Designing a Minibinder for a Paenibacillus PqqD Family Chaperone

The target is a PqqD family peptide modification chaperone from Paenibacillus.

Target sequence: MLLALVRAKKRGLLMTTYKLKDSVKMELNEGDLMIVDMETGFVGKGNKHAYQILSLLSEQKTVNDVVNVLKSQFHESQIERIEKSVPSVLEWAVERDLVLSHP

Starting binder sequence: MEEELDDFSFKSDEEYKREASAFFSSMSRKLRRRYRRIKERLARAEDGESEELEEEIDDFMEEAFRVLKRRFDKEESS

The two are predicted to dock like this:
Amino acid sequence: MLLALVRAKKRGLLMTTYKLKDSVKMELNEGDLMIVDMETGFVGKGNKHAYQILSLLSEQKTVNDVVNVLKSQFHESQIERIEKSVPSVLEWAVERDLVLSHP
Amino acid sequence: MEEELDDFSFKSDEEYKREASAFFSSMSRKLRRRYRRIKERLARAEDGESEELEEEIDDFMEEAFRVLKRRFDKEESS
């Protein structure tokens, strides 16, 4: 029972797609992400890597889609960090209503 | 994925509210009026005038990001 619930949750996370809301605008400035949601008025800043992750979401993507794109752009030693950081950024963006998630 | 991504993730709701308030307070009255007009048009954007609206949004965001850049640079230097 418990193992089946853990496996179902893990599968659901892998199938979930994420897409940046049309109202969200971003710009990279000297290594700083600047992000605004014109609908809600949210304003935030981050770094170049948050920009790289979120800019891939102009079209629907799963966690694995984003990770695979980033793996091609970073040294092999960064793969574990990428695999941990991508879900963290996506969860943050969903929590802030910047990104739509579809299971 | 390097050093800065996690720092982006950790601001409180209060801190984000303060940043948004400071940003909108820093905009001129003319720029805030353009923002309101764009919001109204975005609510109706599926009516087909997307190319002109996209240009207007791009023009607005260019100025808005200059305001944001000034805000972020001020925080760093203080």

All structures and outcomes here are computed, so designs are judged by predicted interface quality and not by measured affinity.

1. The first design carries E2S/Y35A/L68A/F72M and is inferior by the score to the starting binder, which remains the running best. In that binder, Tyr35 of helix 2 packs against the target's Met38 and hydrogen-bonds to its backbone. Leu68 and Phe72 of helix 3 together cover target Met34, reaching Val43 and Lys45 respectively, while Glu2 has no lasting contact. The variant cannot be placed on the target with confidence. Two alanines and a flexible methionine probably supply too little nonpolar surface, although the swaps cannot be judged separately.

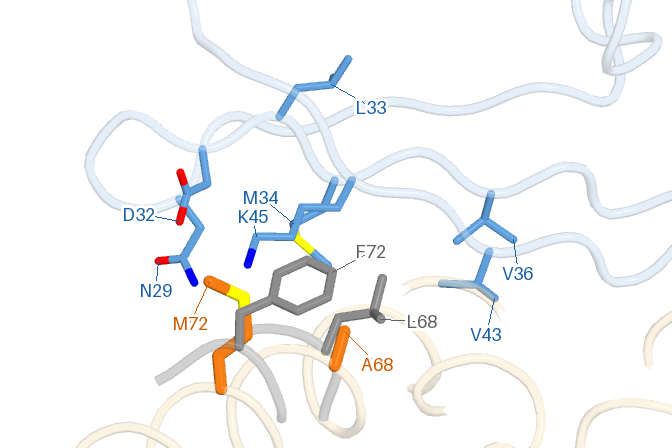
The F72M and L68A swaps near target Met34, Val43 and Lys45, with old side chains in gray, new ones in orange and target residues in blue. Dashes in these pictures mark polar contacts in a single prediction; the text counts only contacts that most of the models share.

2. With E3L/K11A/F24Y/F65D, predicted affinity falls, and the starting binder is kept. No reliable pose emerges, so only the old contacts can guide us. The binder's Glu3 grazes target His49, Lys11 forms a backbone hydrogen bond with target Arg96, and Phe24 rests on target Gly41. Phe65, in helix 3, lies across the target's strand residues Lys25, Met26, Glu27 and Met34. F65D is the likeliest culprit, since it replaces a broad ring with a small negative group beside the target's negative Glu27.

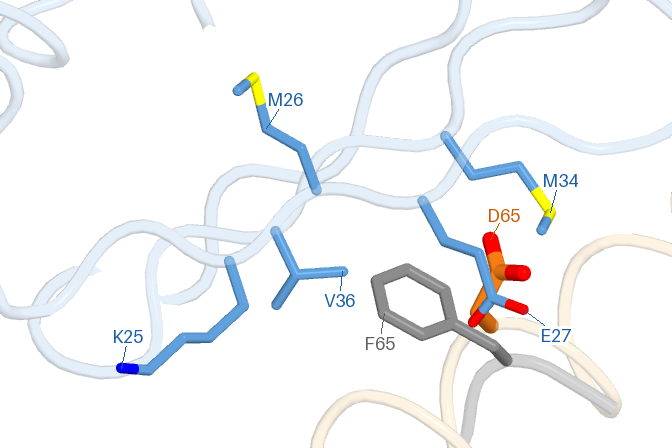
The F65D swap, overlaid on the earlier pose, with target Lys25, Met26, Glu27, Met34 and Val36.

3. The pair S9G/E49L is predicted to be beneficial and gives a new running best. Both positions are in binder loops, and neither held a steady contact before. Leu49 now packs against target Asp22, an acidic neighbor that a glutamate would tend to avoid. Gly9 still makes no steady contact, but the binder residues flanking it gain some: Phe8 with target His49 and Ser85, and Phe10 with target Val89. Glycine's flexibility may let this loop settle against the target's helices, though either swap could account for the gain.

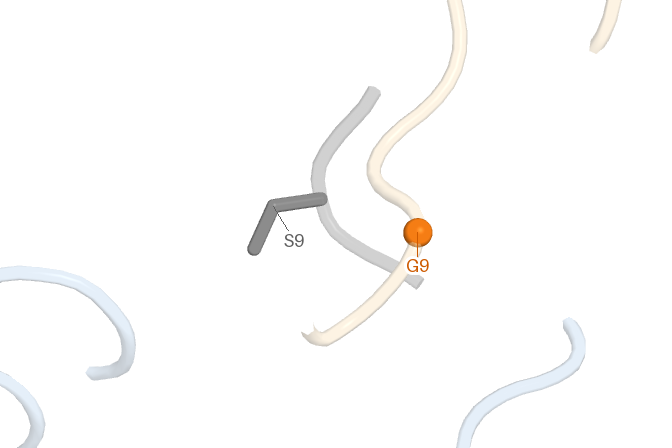
The S9G swap, with the old binder overlaid on the new pose and no target residue near enough to be drawn.

4. Predicted binding is sharply reduced by E4R/D7G/Y16F/K39R, and design 3 stays the running best. There, the binder's Glu4 forms a salt bridge with target Arg81, and Tyr16 of helix 1 packs against target Phe42, Gly44, Trp92 and Arg96. Binder Asp7 only brushes target Asn47, as Lys39 does target Met38 and Glu39. The variant reverses a paired charge, loosens the N-terminal loop with another glycine and removes a hydroxyl. Its pose is too uncertain to show which change matters.

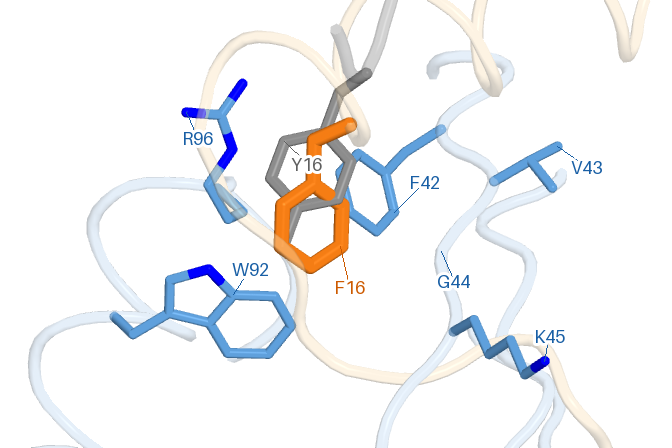
The Y16F swap, overlaid on the earlier pose, with target Phe42, Gly44, Trp92 and Arg96.

5. The design A20L/F24H/L49N/F65M is far inferior by the score and is discarded. All four swaps alter packing residues, and the model finds no convincing replacement pose. In helix 1 of the running best, Ala20 sits on target Val43 and Phe24 on target Gly41 and Val43. Leucine may be too bulky for the first site and histidine too polar for the second. The binder also gives up Leu49 against target Asp22 and the flat ring of Phe65, which methionine may imitate poorly on the target's strands.

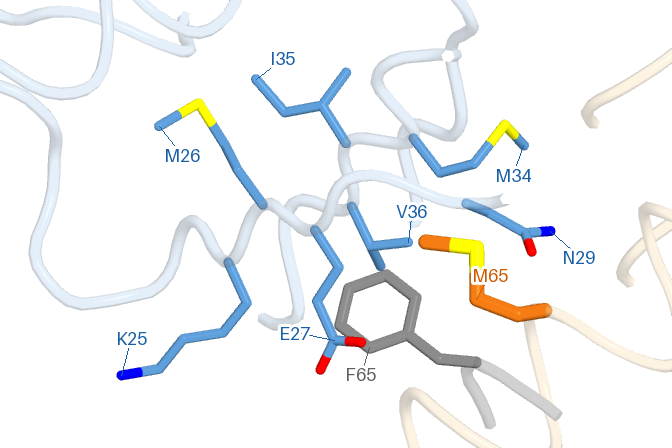
The F65M swap with target Lys25, Met26, Glu27, Met34 and Val36.

6. Predicted affinity rises with F8L/Y16N, and both swaps are carried forward. The binder's Phe8 had packed against target Asn47, His49, Ala50, Ser85 and Val89. Leu8 keeps the Val89 contact and forms a backbone-to-backbone hydrogen bond with Asn47. Binder Asn16 retains only target Phe42 among the tyrosine's partners. Meanwhile, binder Phe10 reaches target Gly46 and Ala50, and binder Lys11 packs on target Lys45. Removing the two rings seems to let the N-terminal loop lie closer along the target strand, so smaller side chains can be worth some lost packing.

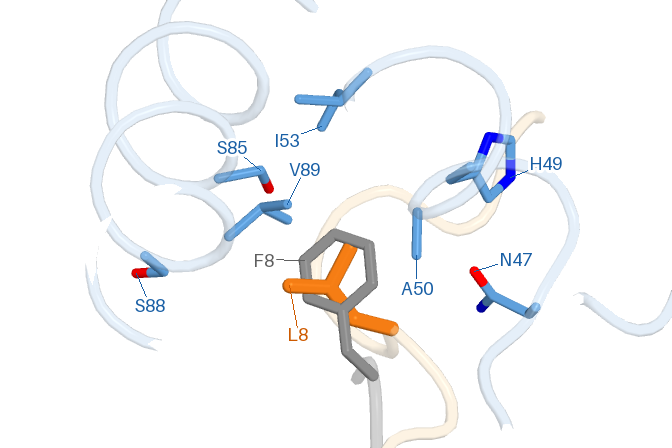
The F8L swap with target Asn47, His49, Ala50, Ser85 and Val89.

7. The next design, E4R/F10L/K11S/K39R, is superior by the score and becomes the running best. Binder Lys11 had merely packed on target Lys45. Ser11 keeps that contact, hydrogen-bonds to the Lys45 backbone through both main chain and side chain, and adds a backbone hydrogen bond with target Trp92. A short hydroxyl side chain is well suited to such pairing along a strand. Binder Leu10 stays on the nonpolar Val89 and Trp92 of the target while releasing Gly46 and Ala50, and binder Arg39 bonds to the backbone of target Glu39.

Binder position 4, which had only grazed target His49, now brings a positive charge close to target Arg81, a repulsion that the other changes may outweigh. E4R and K39R were both in design 4, so their presence alone does not explain that result.

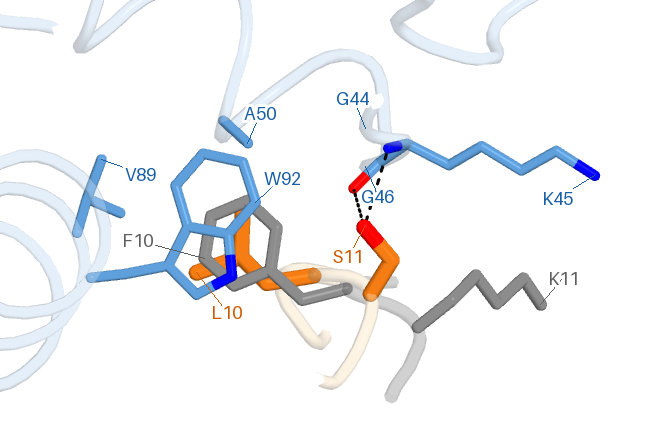
The F10L and K11S swaps with target Lys45, Gly46, Val89 and Trp92.

8. With D7A/L42V/D47G, predicted binding is improved, and this design takes over as the running best. Binder Ala7 preserves the aspartate's backbone hydrogen bond with target Asn47, and loop position 47 of the binder has no steady contact before or after. In helix 2, Val42 packs on target Met38 as leucine did, and also on Glu39. Binder Arg39 gains packing and a backbone bond at Met38, while Tyr35 loses its bonds to the backbone of target Met38 and Gly41. The shorter valine may reseat the helix on this target loop. Binder Glu54 also moves near the like-charged target Asp22.

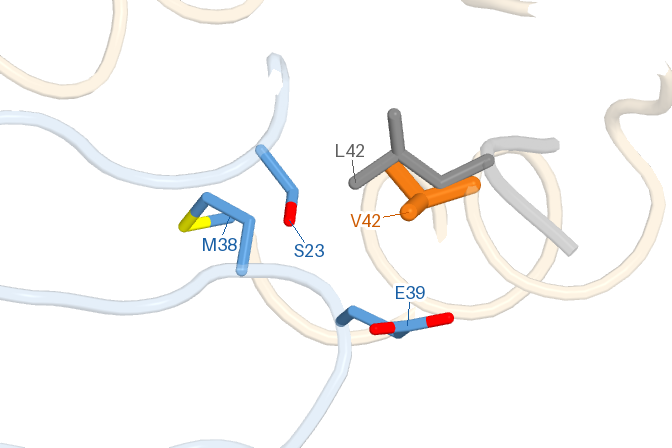
The L42V swap with target Ser23, Met38 and Glu39.

9. The swaps N16E/E19A/F23W/E55R are together predicted to be beneficial, and all pass into the running best. Binder Glu16 keeps the asparagine's contact with target Phe42, extends to Val43 and forms a salt bridge with Arg96. Binder Ala19 surrenders a salt bridge with target Lys45 but stays on Val43. The larger ring of binder Trp23 spans target Val36 as well as Val43, and binder Phe65 and Leu68 gain contacts with those valines, respectively. Position 55 remains out of steady contact. The new charge pair and fuller cover of the valines are plausible sources of the gain.

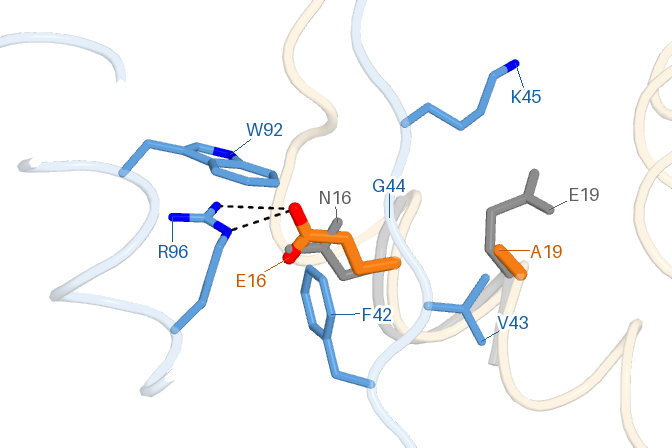
The N16E and E19A swaps with target Phe42, Val43, Lys45 and Arg96.

10. Predicted affinity falls steeply with S12H/R39V/F65H, leaving design 9 in place. Binder position 12 only skims target Arg96 in either form. Arg39 had hydrogen-bonded to the backbone of target Met38, Glu39 and Thr40, whereas valine can only pack against Met38. Binder His65 keeps target Glu27 and Met34 and reaches Asn29, but loses Lys25, Met26 and Val36. Binder Glu16 and Ala19 also slip off target Val43. Weakening two anchors at once probably explains the drop, which a new salt bridge from binder Lys69 to target Glu30 does not offset.

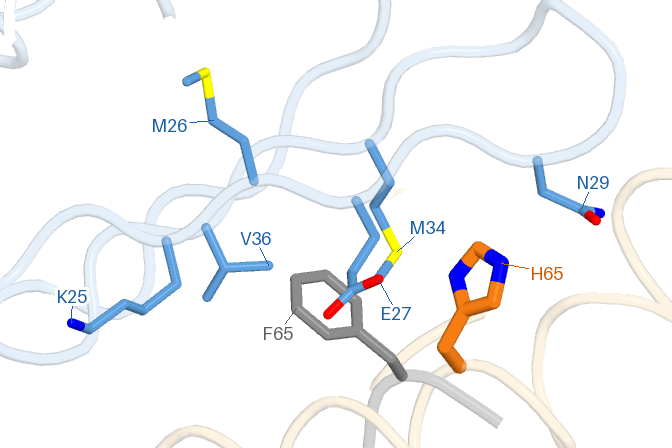
The F65H swap with target Lys25, Met26, Glu27, Asn29, Met34 and Val36.

11. K69R/S77A is predicted to be neutral, so the running best is unchanged. In helix 3, Arg69 keeps the lysine's packing on target Asn29 and Met34, adding a hydrogen bond to Asn29 and a salt bridge with Glu27. Binder position 77 has no steady contact either way. Polar bonds at an interface's edge compete with water, which may be why these add so little.

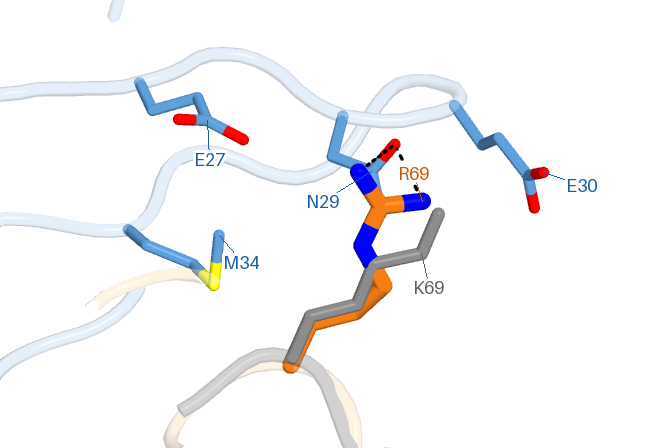
The K69R swap with target Glu27, Asn29, Glu30 and Met34.

12. Predicted binding is essentially unchanged by A19F/E75R, and neither swap is kept. Binder Phe19 extends the alanine's contact with target Val43 to Gly44 and Lys45, while position 75 stays clear of the target. There is evidently room for a ring here, but the contacts do not explain why it brings no gain.

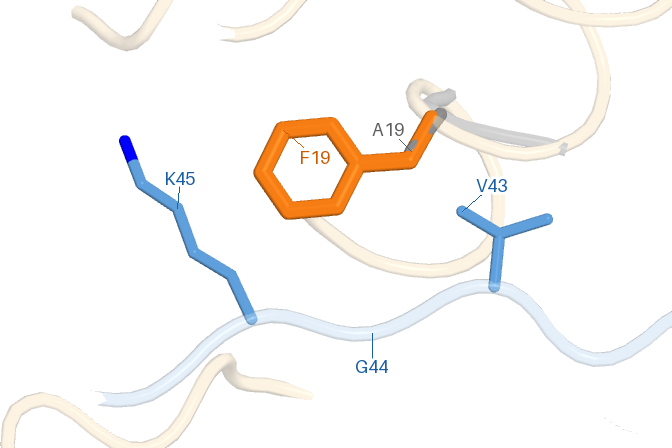
The A19F swap with target Val43, Gly44 and Lys45.

13. The design E54L/K69R/F72L is about level by the score, and design 9 stands. Binder Leu54 replaces the repulsion from target Asp22 with packing. Leu72 covers target Met34 and Lys45 as phenylalanine did, and Arg69 this time only packs on target Asn29 and Met34, which casts doubt on its polar bonds in design 11. Binder Met1 reaches target Phe74, but binder Val42 loses target Met38 and binder Phe65 loses target Val36. Gains and losses may simply cancel.

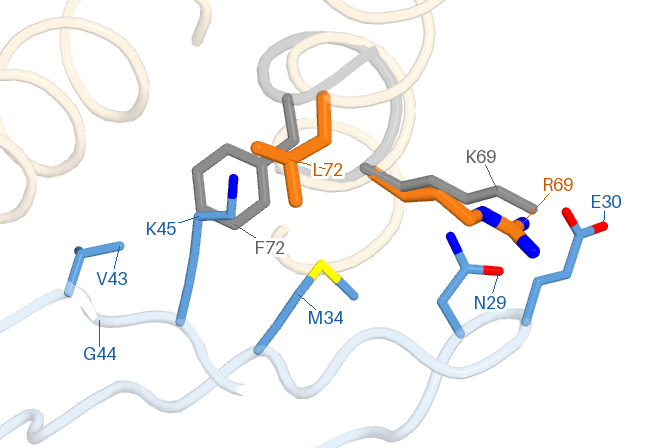
The K69R and F72L swaps with target Asn29, Met34 and Lys45.

14. R4M/Y35F is predicted to be strongly deleterious and is rejected. In the running best, Arg4 makes a backbone hydrogen bond with target His49 despite lying near Arg81, and Tyr35 packs on target Met38. Methionine should relieve the repulsion and phenylalanine should preserve the packing, yet the complex can no longer be modelled with confidence. The old contacts do not account for this.

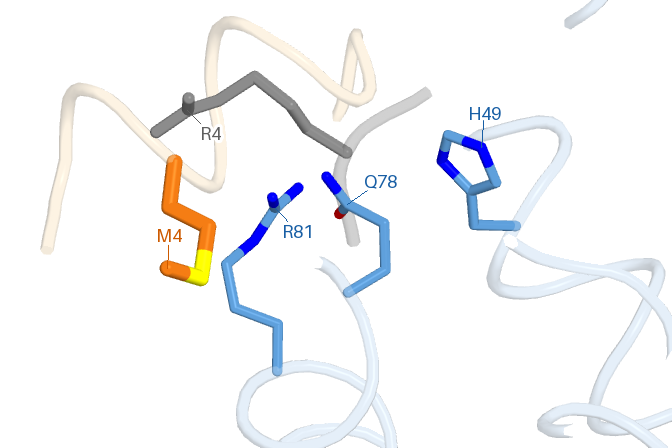
The R4M swap, overlaid on the earlier pose, with target His49, Gln78 and Arg81.

15. With D6Y/L8N/L49V, predicted affinity holds roughly steady, and the swaps are not retained. Binder Tyr6 loses the aspartate's faint contact with target Arg81 and Ser85. Asn8 gives up target Ser85 but keeps Val89 and the main-chain pairing with Asn47, where it adds another hydrogen bond. Binder Val49 holds target Asp22 but not Ser23, and binder Glu54 gains a salt bridge with target Lys25. Position 8 seems to depend more on backbone pairing than on a nonpolar side chain.

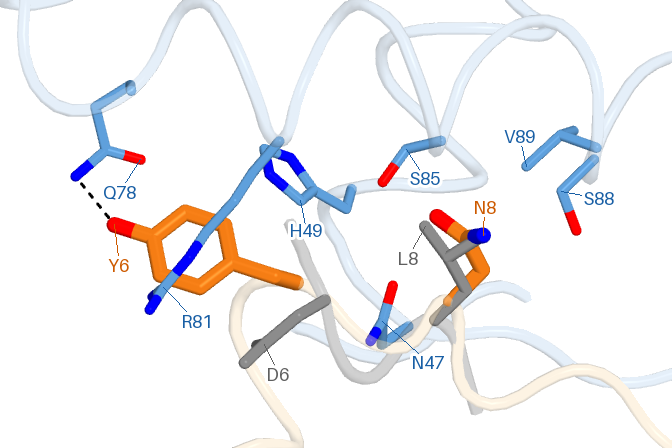
The L8N and D6Y swaps with target Asn47, Arg81, Ser85 and Val89.

16. Predicted binding is greatly reduced by L8I/L10K/E16K/Y35F, which leaves the running best as it was. No trustworthy pose is found. Binder Lys10 would put a charge where leucine covers target Val89 and Trp92, and Lys16 would turn the salt bridge with target Arg96 into repulsion. The branched Ile8 might disturb the backbone pairing with target Asn47. Y35F, beside target Met38, recurs from design 14, which makes it suspect without isolating it.

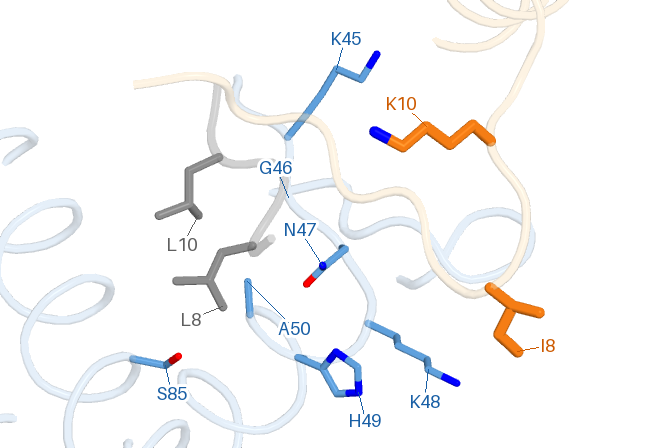
The L8I and L10K swaps, overlaid on the earlier pose, with target Lys45, Gly46, Asn47 and Ser85.

The best design overall is design 9, which is far superior to the starting binder by the score and has a confidently predicted interface.

Final sequence: MEERLDALGLSSDEEEKRAASAWFSSMSRKLRRRYRRIRERVARAEGGLSEELEREIDDFMEEAFRVLKRRFDKEESS

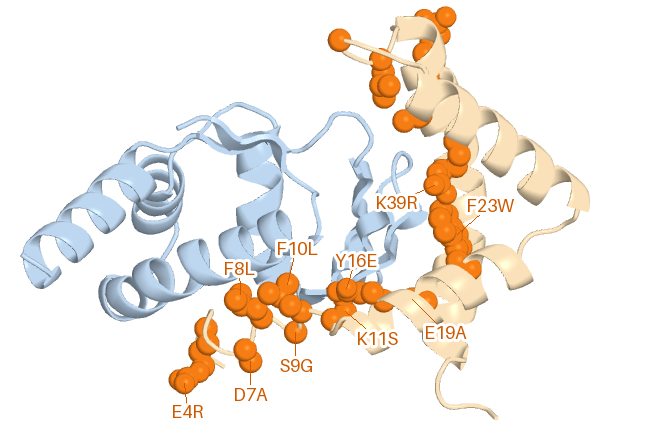
The whole final complex, with the target in pale blue, the binder in pale orange and side chains that differ from the start as orange spheres.

Against this target, the predictions favor an N-terminal loop that pairs its backbone with target Lys45 and Asn47. Suitable binder residues are leucine or asparagine at 8, glycine at 9, serine at 11 and a nonpolar residue at 10 to cover target Val89 and Trp92. Acidic residues at binder positions 13 and 16 complement target Arg96.

The target's Met34, Val36 and Val43 call for nonpolar cover, supplied by binder Ala20, Trp23, Met61, Phe65, Leu68 and phenylalanine or leucine at 72. Its Met38 loop is best served by packing from binder Tyr35, Ile38, Val42 and Phe60, with Arg39 bonding to the loop's backbone. Extra bulk at binder position 19 and arginine at 69 bring no predicted gain.

The predictions disfavor replacing the binder's Phe65 or Tyr35, shortening Arg39, shrinking Leu68 to alanine, or placing lysine at 10 and 16. Each of these changes came with other swaps, so the warnings rest on combinations and not on single substitutions.